# Design review: a minibinder for Aureimonas adenylate kinase

The target is adenylate kinase from an unclassified Aureimonas, possibly a single domain of the enzyme.

Target sequence: MLLVTGTSGVGKTFTIEAAIRFNISLLRLSGSGILRSLDRPVAGLSDVEADENQTAILEFLGRIPDAEAPNILFDGHAVLETENGLWPIPLSIVDQMRIDGVALVADSVSAVALRRKAKGRSSTFADVTGLQKMEELRSRRIAQHLSVPYACVQSGDAPAMVRFLEAVRRPRGEDSR

Starting binder sequence: MPNLDPAELFIIQLILVRKVAEEGRARGMSLDDLYEVITEIKEAFANEDLSQEQLAERLKEIIERFRAYR

Structure prediction before any mutation:
Amino acid sequence: MLLVTGTSGVGKTFTIEAAIRFNISLLRLSGSGILRSLDRPVAGLSDVEADENQTAILEFLGRIPDAEAPNILFDGHAVLETENGLWPIPLSIVDQMRIDGVALVADSVSAVALRRKAKGRSSTFADVTGLQKMEELRSRRIAQHLSVPYACVQSGDAPAMVRFLEAVRRPRGEDSR
Amino acid sequence: MPNLDPAELFIIQLILVRKVAEEGRARGMSLDDLYEVITEIKEAFANEDLSQEQLAERLKEIIERFRAYR
């Protein structure tokens, strides 16, 4: 599956849904969507609850047939914003997710800050800059660790997302390092 | 009666959407008509008010209309 990352407010879900309009066989899946389907809490988590939730997500993902995984756009985060600060997702968890490529969704600091404010999150431009940088660095680290393709896609650029997904699914004649 | 768990429901949705998309493209359906059919399928799976029996009946209705497209 394709891991789609991006800071909260970047338009990640919008970009994924736009890509699905270009390839209607694709489905969006998110960690929060999995947890809600399992009647698990998605906010205000203790460290124990967060760990249990990650295990439940991995168990759910482990049941998906290999033949169907290429049609999943996983709406995720490389770095979680928690009450205790920023929590980069461990690479040991990433190893278990069967990720075939990483796509970071990006937008301007002002656009992200505006969308975060509309959702009731007051964030300075400096806060958003830091959050986006952390998300980028972790997304690249995940792709490097897994030896999978990486792309940065502008928010709303559905054709770029679909082209990247197609490139990830095709055998490569020459590998880039 | 035992119900399918959330992972099984998601997997069934994945398979059904892929098969309908493949078949609709092979028939030469317009993208708009195909998008509408697949959207109805996805909305049926997302409808929390449906029992699994009601979901199965709704999907049968959608698939019957899909197969009747010309």

Every structure and binding effect described here is inferred by computation, and none has been observed experimentally.

## L34R

Leu34, in the binder's second helix, has no steady contact with the target. Our model suggests that replacing it with arginine enhances recognition. Arg34 lies against the target's Ile24, and the binder's Leu31 now reaches that residue too. Arginine has a long hydrocarbon stem that can cover a nonpolar side chain while its charged tip stays in water, which may explain the gain. This mutant becomes the best design so far.

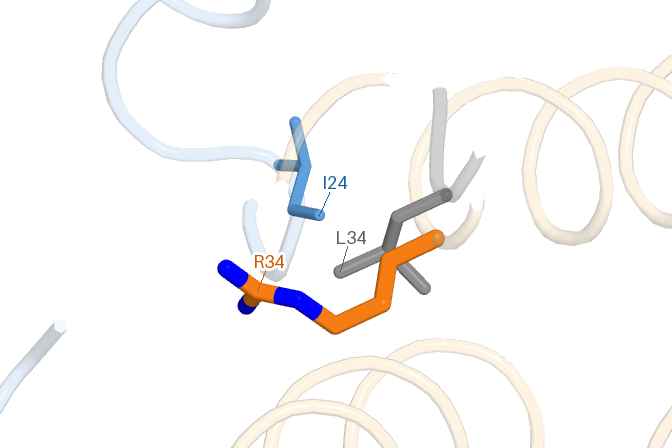
L34R beside the target's Ile24, with the old side chain in gray, the new one in orange and target residues in blue. Here and below, any dashes link polar atoms that lie close in one sampled model; the text goes by what most predictions agree on, which may be fewer bonds.

## F10Y

Phe10, in the binder's first helix, sits in a hydrophobic patch formed by the target's Leu27, Leu29, Phe60, Ile64 and Ile72. The predicted effect of tyrosine here is unfavorable. Tyr10 touches the same residues, so the contacts alone do not explain the loss. A likely cause is the added hydroxyl, which is costly to take out of water when its new neighbors are nonpolar. Phe10 stays.

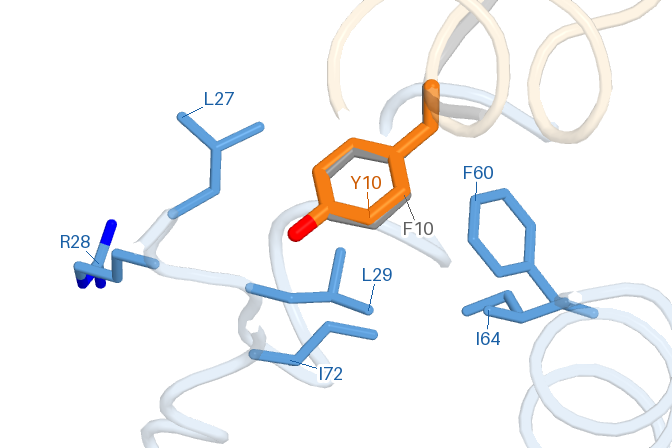
F10Y among the target's Leu27, Arg28, Leu29, Phe60, Ile64 and Ile72.

## A7G

Ala7, near the start of the binder's first helix, rests against the target's Phe60 and Arg63. The computed consequence of changing it to glycine is greatly weakened binding. The mutant cannot be placed on the target with confidence, leaving no contacts to interpret. Glycine removes a methyl group that may fill a small space, and it also tends to loosen helices. Ala7 is kept.

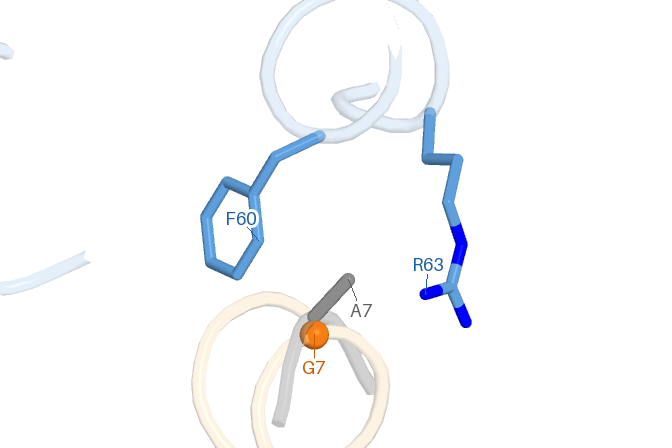
A7G next to the target's Phe60 and Arg63.

## A21L

Ala21, further along the binder's first helix, touches Ile24 and Ser25 in a target loop. In a word, the prediction for leucine is worse. Leu21 keeps only Ser25. The binder's Lys42 gains a hydrogen bond to the backbone of Ile24, but its Leu31 and Arg34 lose that residue, and its Val17 loses the target's Leu27. The larger side chain probably disturbs the fit around the loop, and it is not adopted.

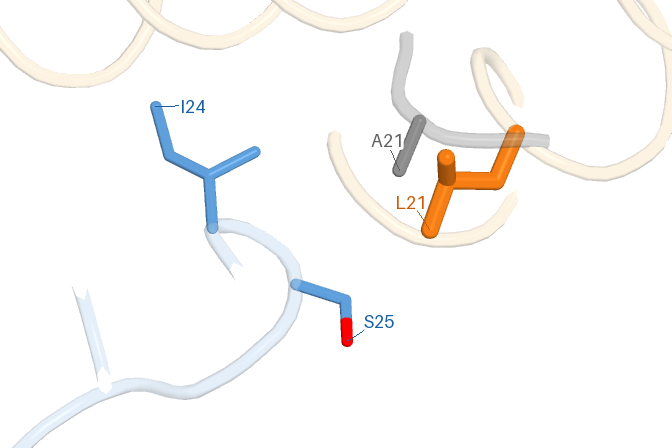
A21L at the target's Ile24 and Ser25.

## P6R

Pro6 begins the binder's first helix and lies against the target's Ser37 and Leu38. Our model suggests that arginine here severely hinders recognition. Arg6 retains Ser37 but not Leu38. Elsewhere, the binder's Phe10 loses the target's Ile72, and its Arg34 loses Ile24. Proline's compact ring may both fit this surface and set the start of the helix, jobs that a long, flexible side chain would do poorly. Pro6 remains.

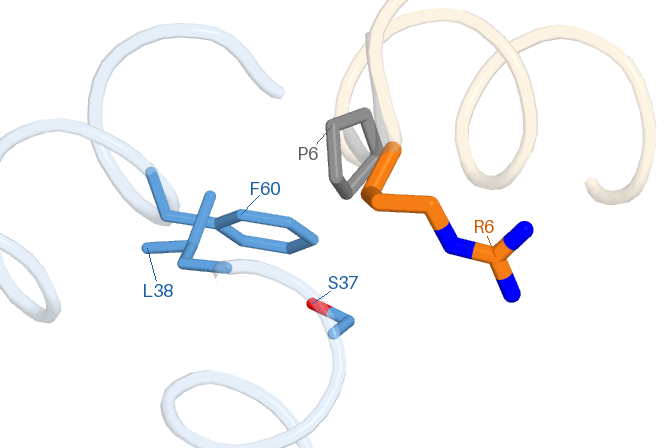
P6R near the target's Ser37, Leu38 and Phe60.

## F10M

This mutant puts methionine in place of the binder's Phe10, whose ring contacts the target's Leu27, Leu29, Phe60, Ile64 and Ile72. The effect on binding is predicted to be strongly unfavorable. Met10 reaches only Leu29 and Phe60, and the binder's Val17 also parts from Leu27. Together with the tyrosine result, this suggests that the patch needs a broad ring that is also fully nonpolar. The change is dropped.

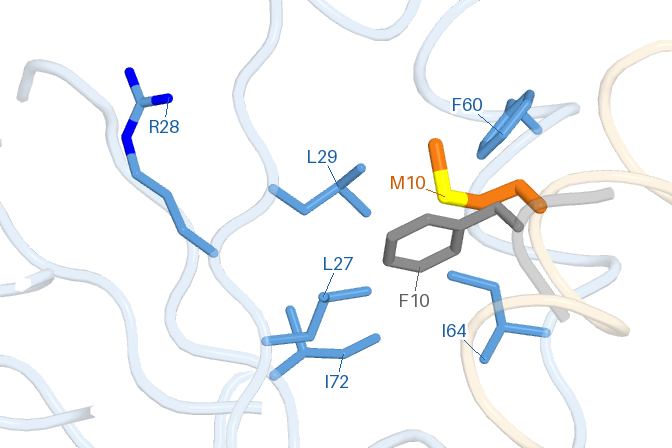
F10M with the target's Leu27, Arg28, Leu29, Phe60, Ile64 and Ile72.

## L31V

Leu31, in the binder's second helix, has been in contact with the target's Ile24 since L34R. The modelled consequence of shortening it to valine is weakened binding. Val31 only grazes Ile24. It offers less nonpolar surface, and its branching close to the backbone suits a helix less well, so either could contribute. Leu31 is retained.

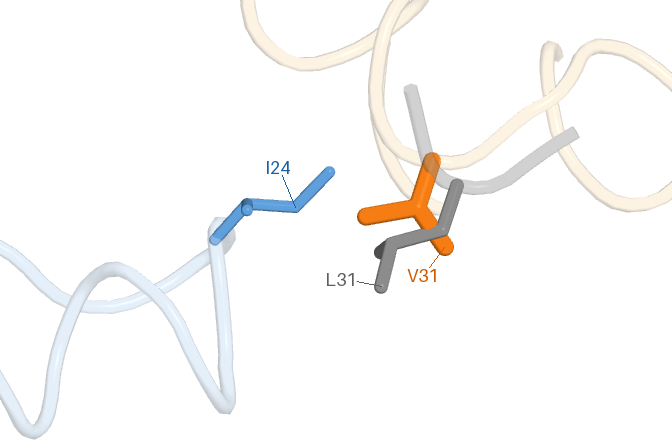
L31V beside the target's Ile24.

## D5W

Asp5, in the loop leading into the binder's first helix, forms a salt bridge with the target's Arg63. Summed up in a word, tryptophan here is expected to be worse. Trp5 still lies against Arg63, but the charge pairing is gone. An aromatic ring can interact well with arginine, yet here it apparently cannot make up for the carboxylate. Asp5 stays.

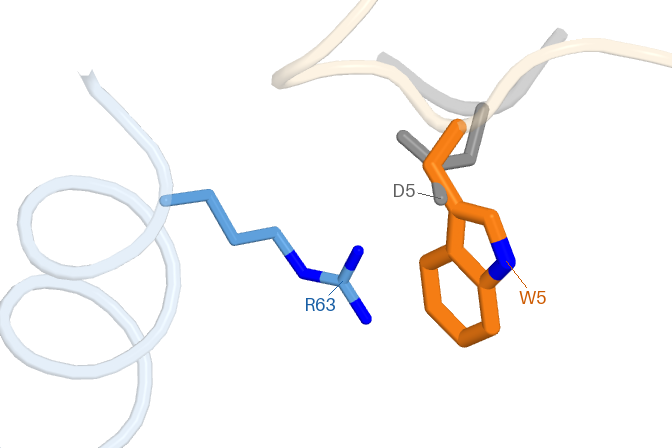
D5W next to the target's Arg63.

## E8W

Glu8, in the binder's first helix, also pairs its charge with the target's Arg63. Our model suggests that a change to tryptophan hinders recognition. Trp8 makes only a glancing contact with the arginine. As at position 5, the likely cost is giving up a negative charge near a positive one and getting little packing in return. Glu8 is kept.

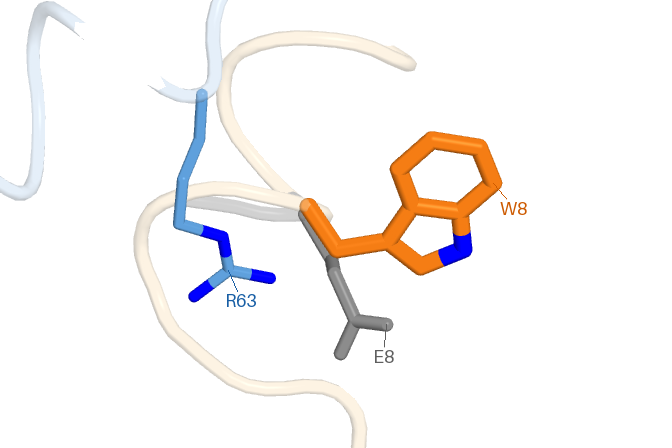
E8W next to the target's Arg63.

## L31W

Here tryptophan replaces the binder's Leu31, which touches the target's Ile24. The predicted effect on binding is essentially null. Trp31 brushes the target's Arg21 and Phe22 instead, and the binder's Ala21 also loses Ile24. Since both valine and tryptophan give up close contact with Ile24, that loss alone does not explain their different outcomes. Tryptophan's larger surface may offer some compensation. With no clear gain, Leu31 stays.

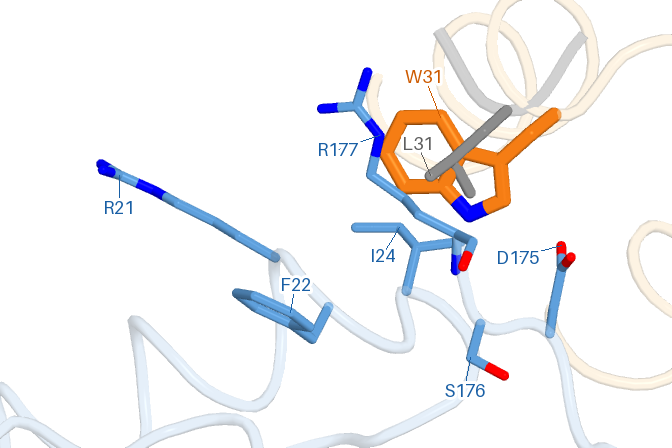
L31W with the target's Arg21, Phe22, Ile24, Asp175, Ser176 and Arg177.

## A7Y

The binder's Ala7, which sits against the target's Phe60 and Arg63, is changed to tyrosine. The computed consequence is much weaker binding. As with glycine, no reliable bound arrangement emerges, so any explanation is tentative. A ring is probably too large for the space, and the two results together point to a close fit for alanine's methyl group. The mutant is set aside.

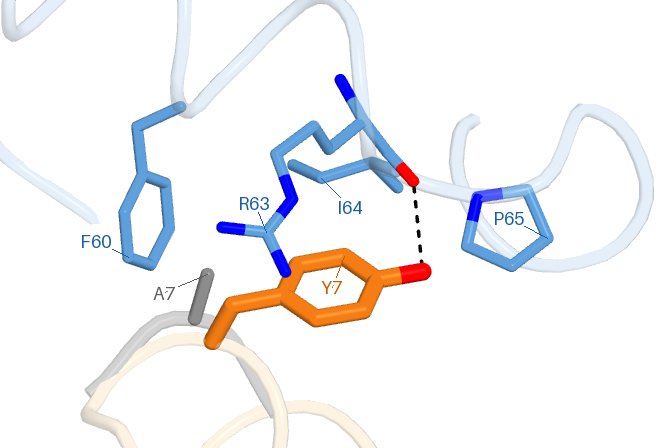
A7Y near the target's Phe60, Arg63, Ile64 and Pro65.

## K42M

Lys42, in the binder's second helix, donates a hydrogen bond to the backbone of the target's Leu26 and lies along Leu27. The short verdict predicted for methionine is far worse. The model finds no trustworthy placement for this mutant. Methionine resembles lysine's hydrocarbon stem but lacks its charged amine, so polar interaction with the target loop may be what is missing. Lys42 is retained.

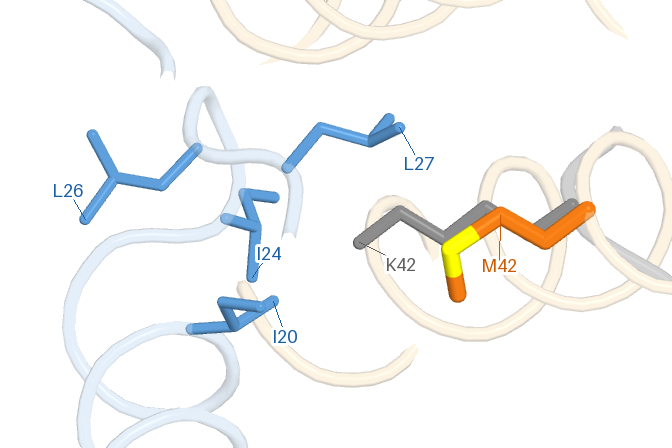
K42M with the target's Ile20, Ile24, Leu26 and Leu27.

## I11T

Ile11, in the binder's first helix, contacts Ile64 and Pro65 in a target loop. Our model suggests that threonine here enhances recognition. Thr11 keeps Pro65 and lets go of Ile64, while the binder's Leu14 gains the target's Asn71. The smaller, more polar side chain may allow the helix to settle more comfortably against the target, although the contacts do not establish this. The mutant, carrying I11T and L34R, is now the best design so far.

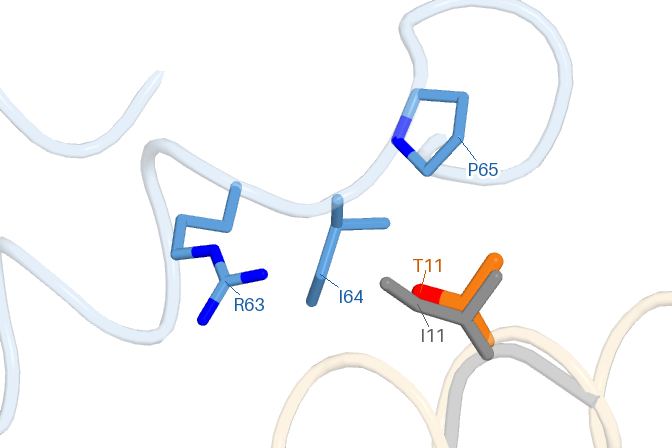
I11T beside the target's Arg63, Ile64 and Pro65.

## M1S + I15R

The binder's N-terminal Met1, which has no steady target contact, becomes serine. Ile15, which lies in the first helix against the target's Glu68, becomes arginine. The combined effect on binding is predicted to be favorable.

Ser1 likewise makes no lasting contact. Arg15 keeps the packing with Glu68 and adds a salt bridge to it, and the binder's Pro6 gains the target's Phe60. Placing a positive side chain beside an acidic one is a plausible reason for the improvement, but neither change is tested alone, so the credit cannot be assigned. Both are carried into the best design so far.

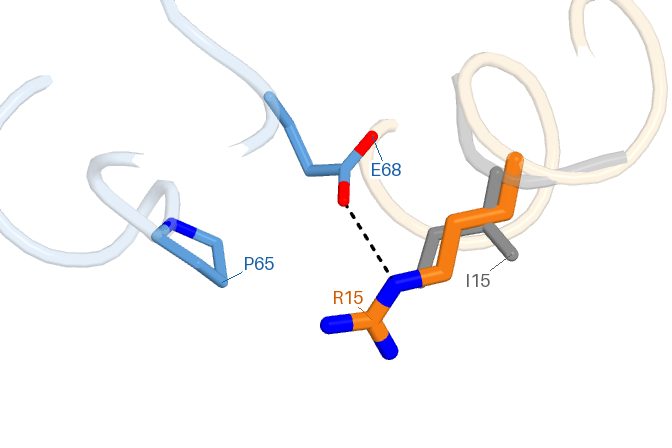
I15R near the target's Pro65 and Glu68.

## F10M + R34Y

Methionine replaces the binder's Phe10, in the patch formed by the target's Leu27, Leu29, Phe60, Ile64 and Ile72. Tyrosine replaces the binder's Arg34, which touches the target's Ile24. The modelled consequence is sharply weakened binding.

Met10 holds on to Phe60 alone, and Tyr34 has no steady partner. The binder's Pro6, Leu14 and Ala21 lose the target's Phe60, Asn71 and Ile24, respectively. New hydrogen bonds form, from the binder's Tyr35 to the backbone of Phe22 and from its Lys42 to the backbone of Ile24 and Leu26, but they evidently do not compensate. F10M alone is very damaging in an earlier design and could account for this result, so the effect of R34Y remains unknown. Neither is kept.

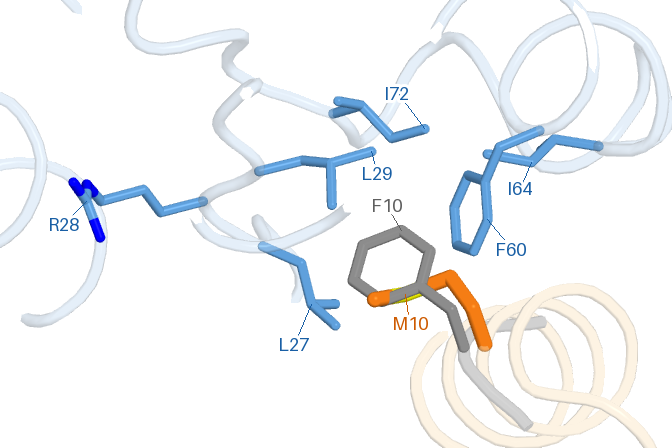
F10M, from the double mutant, with the target's Leu27, Arg28, Leu29, Phe60, Ile64 and Ile72.

## M1S + I11T + I15R + L34R

The best design overall carries these four changes. It is predicted to bind far better than the starting design, and its interface is modelled with confidence.

Final binder sequence: SPNLDPAELFTIQLRLVRKVAEEGRARGMSLDDRYEVITEIKEAFANEDLSQEQLAERLKEIIERFRAYR

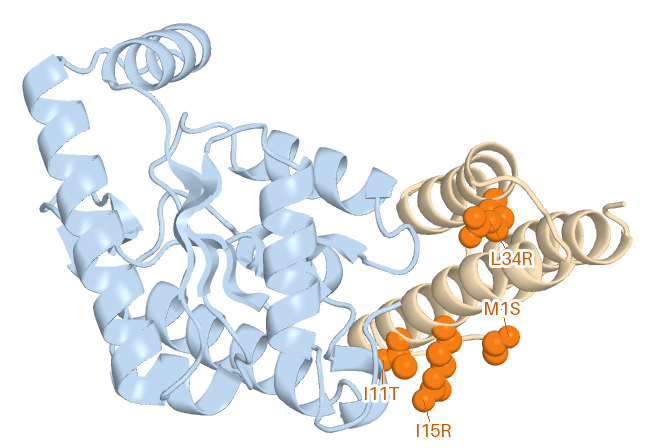
The whole final complex, with the target in pale blue, the binder in pale orange and the side chains that differ from the start as orange spheres.

## What this target wants from a binder

The predictions favor a helix anchored by phenylalanine at binder position 10, in the target's patch of Leu27, Leu29, Phe60, Ile64 and Ile72, with the binder's Leu14 and Val17 extending the nonpolar contact. Around this anchor they prefer compact residues: Pro6, Ala7, Thr11 and Ala21. They disfavor a hydroxyl or a flexible chain at position 10, glycine at 7, and the larger residues tried at 6, 7 and 21.

Near the target's charged residues, the predictions favor opposite charges. The binder's Asp5 pairs with Arg63, its Arg15 and Arg18 with Glu68, and its Asp32 with Arg21, though positions 18 and 32 are never varied. Tryptophan is disfavored at both 5 and 8, even though Glu8's salt bridge is absent from the final model.

On the binder's second helix, the favored design surrounds the target's Ile24 with Leu31, Arg34, Tyr35 and Ile38. Position 31 tolerates tryptophan but does worse with valine. Lysine is strongly preferred to methionine at 42, although the final model shows only its contact with the target's Leu27 and no hydrogen bond.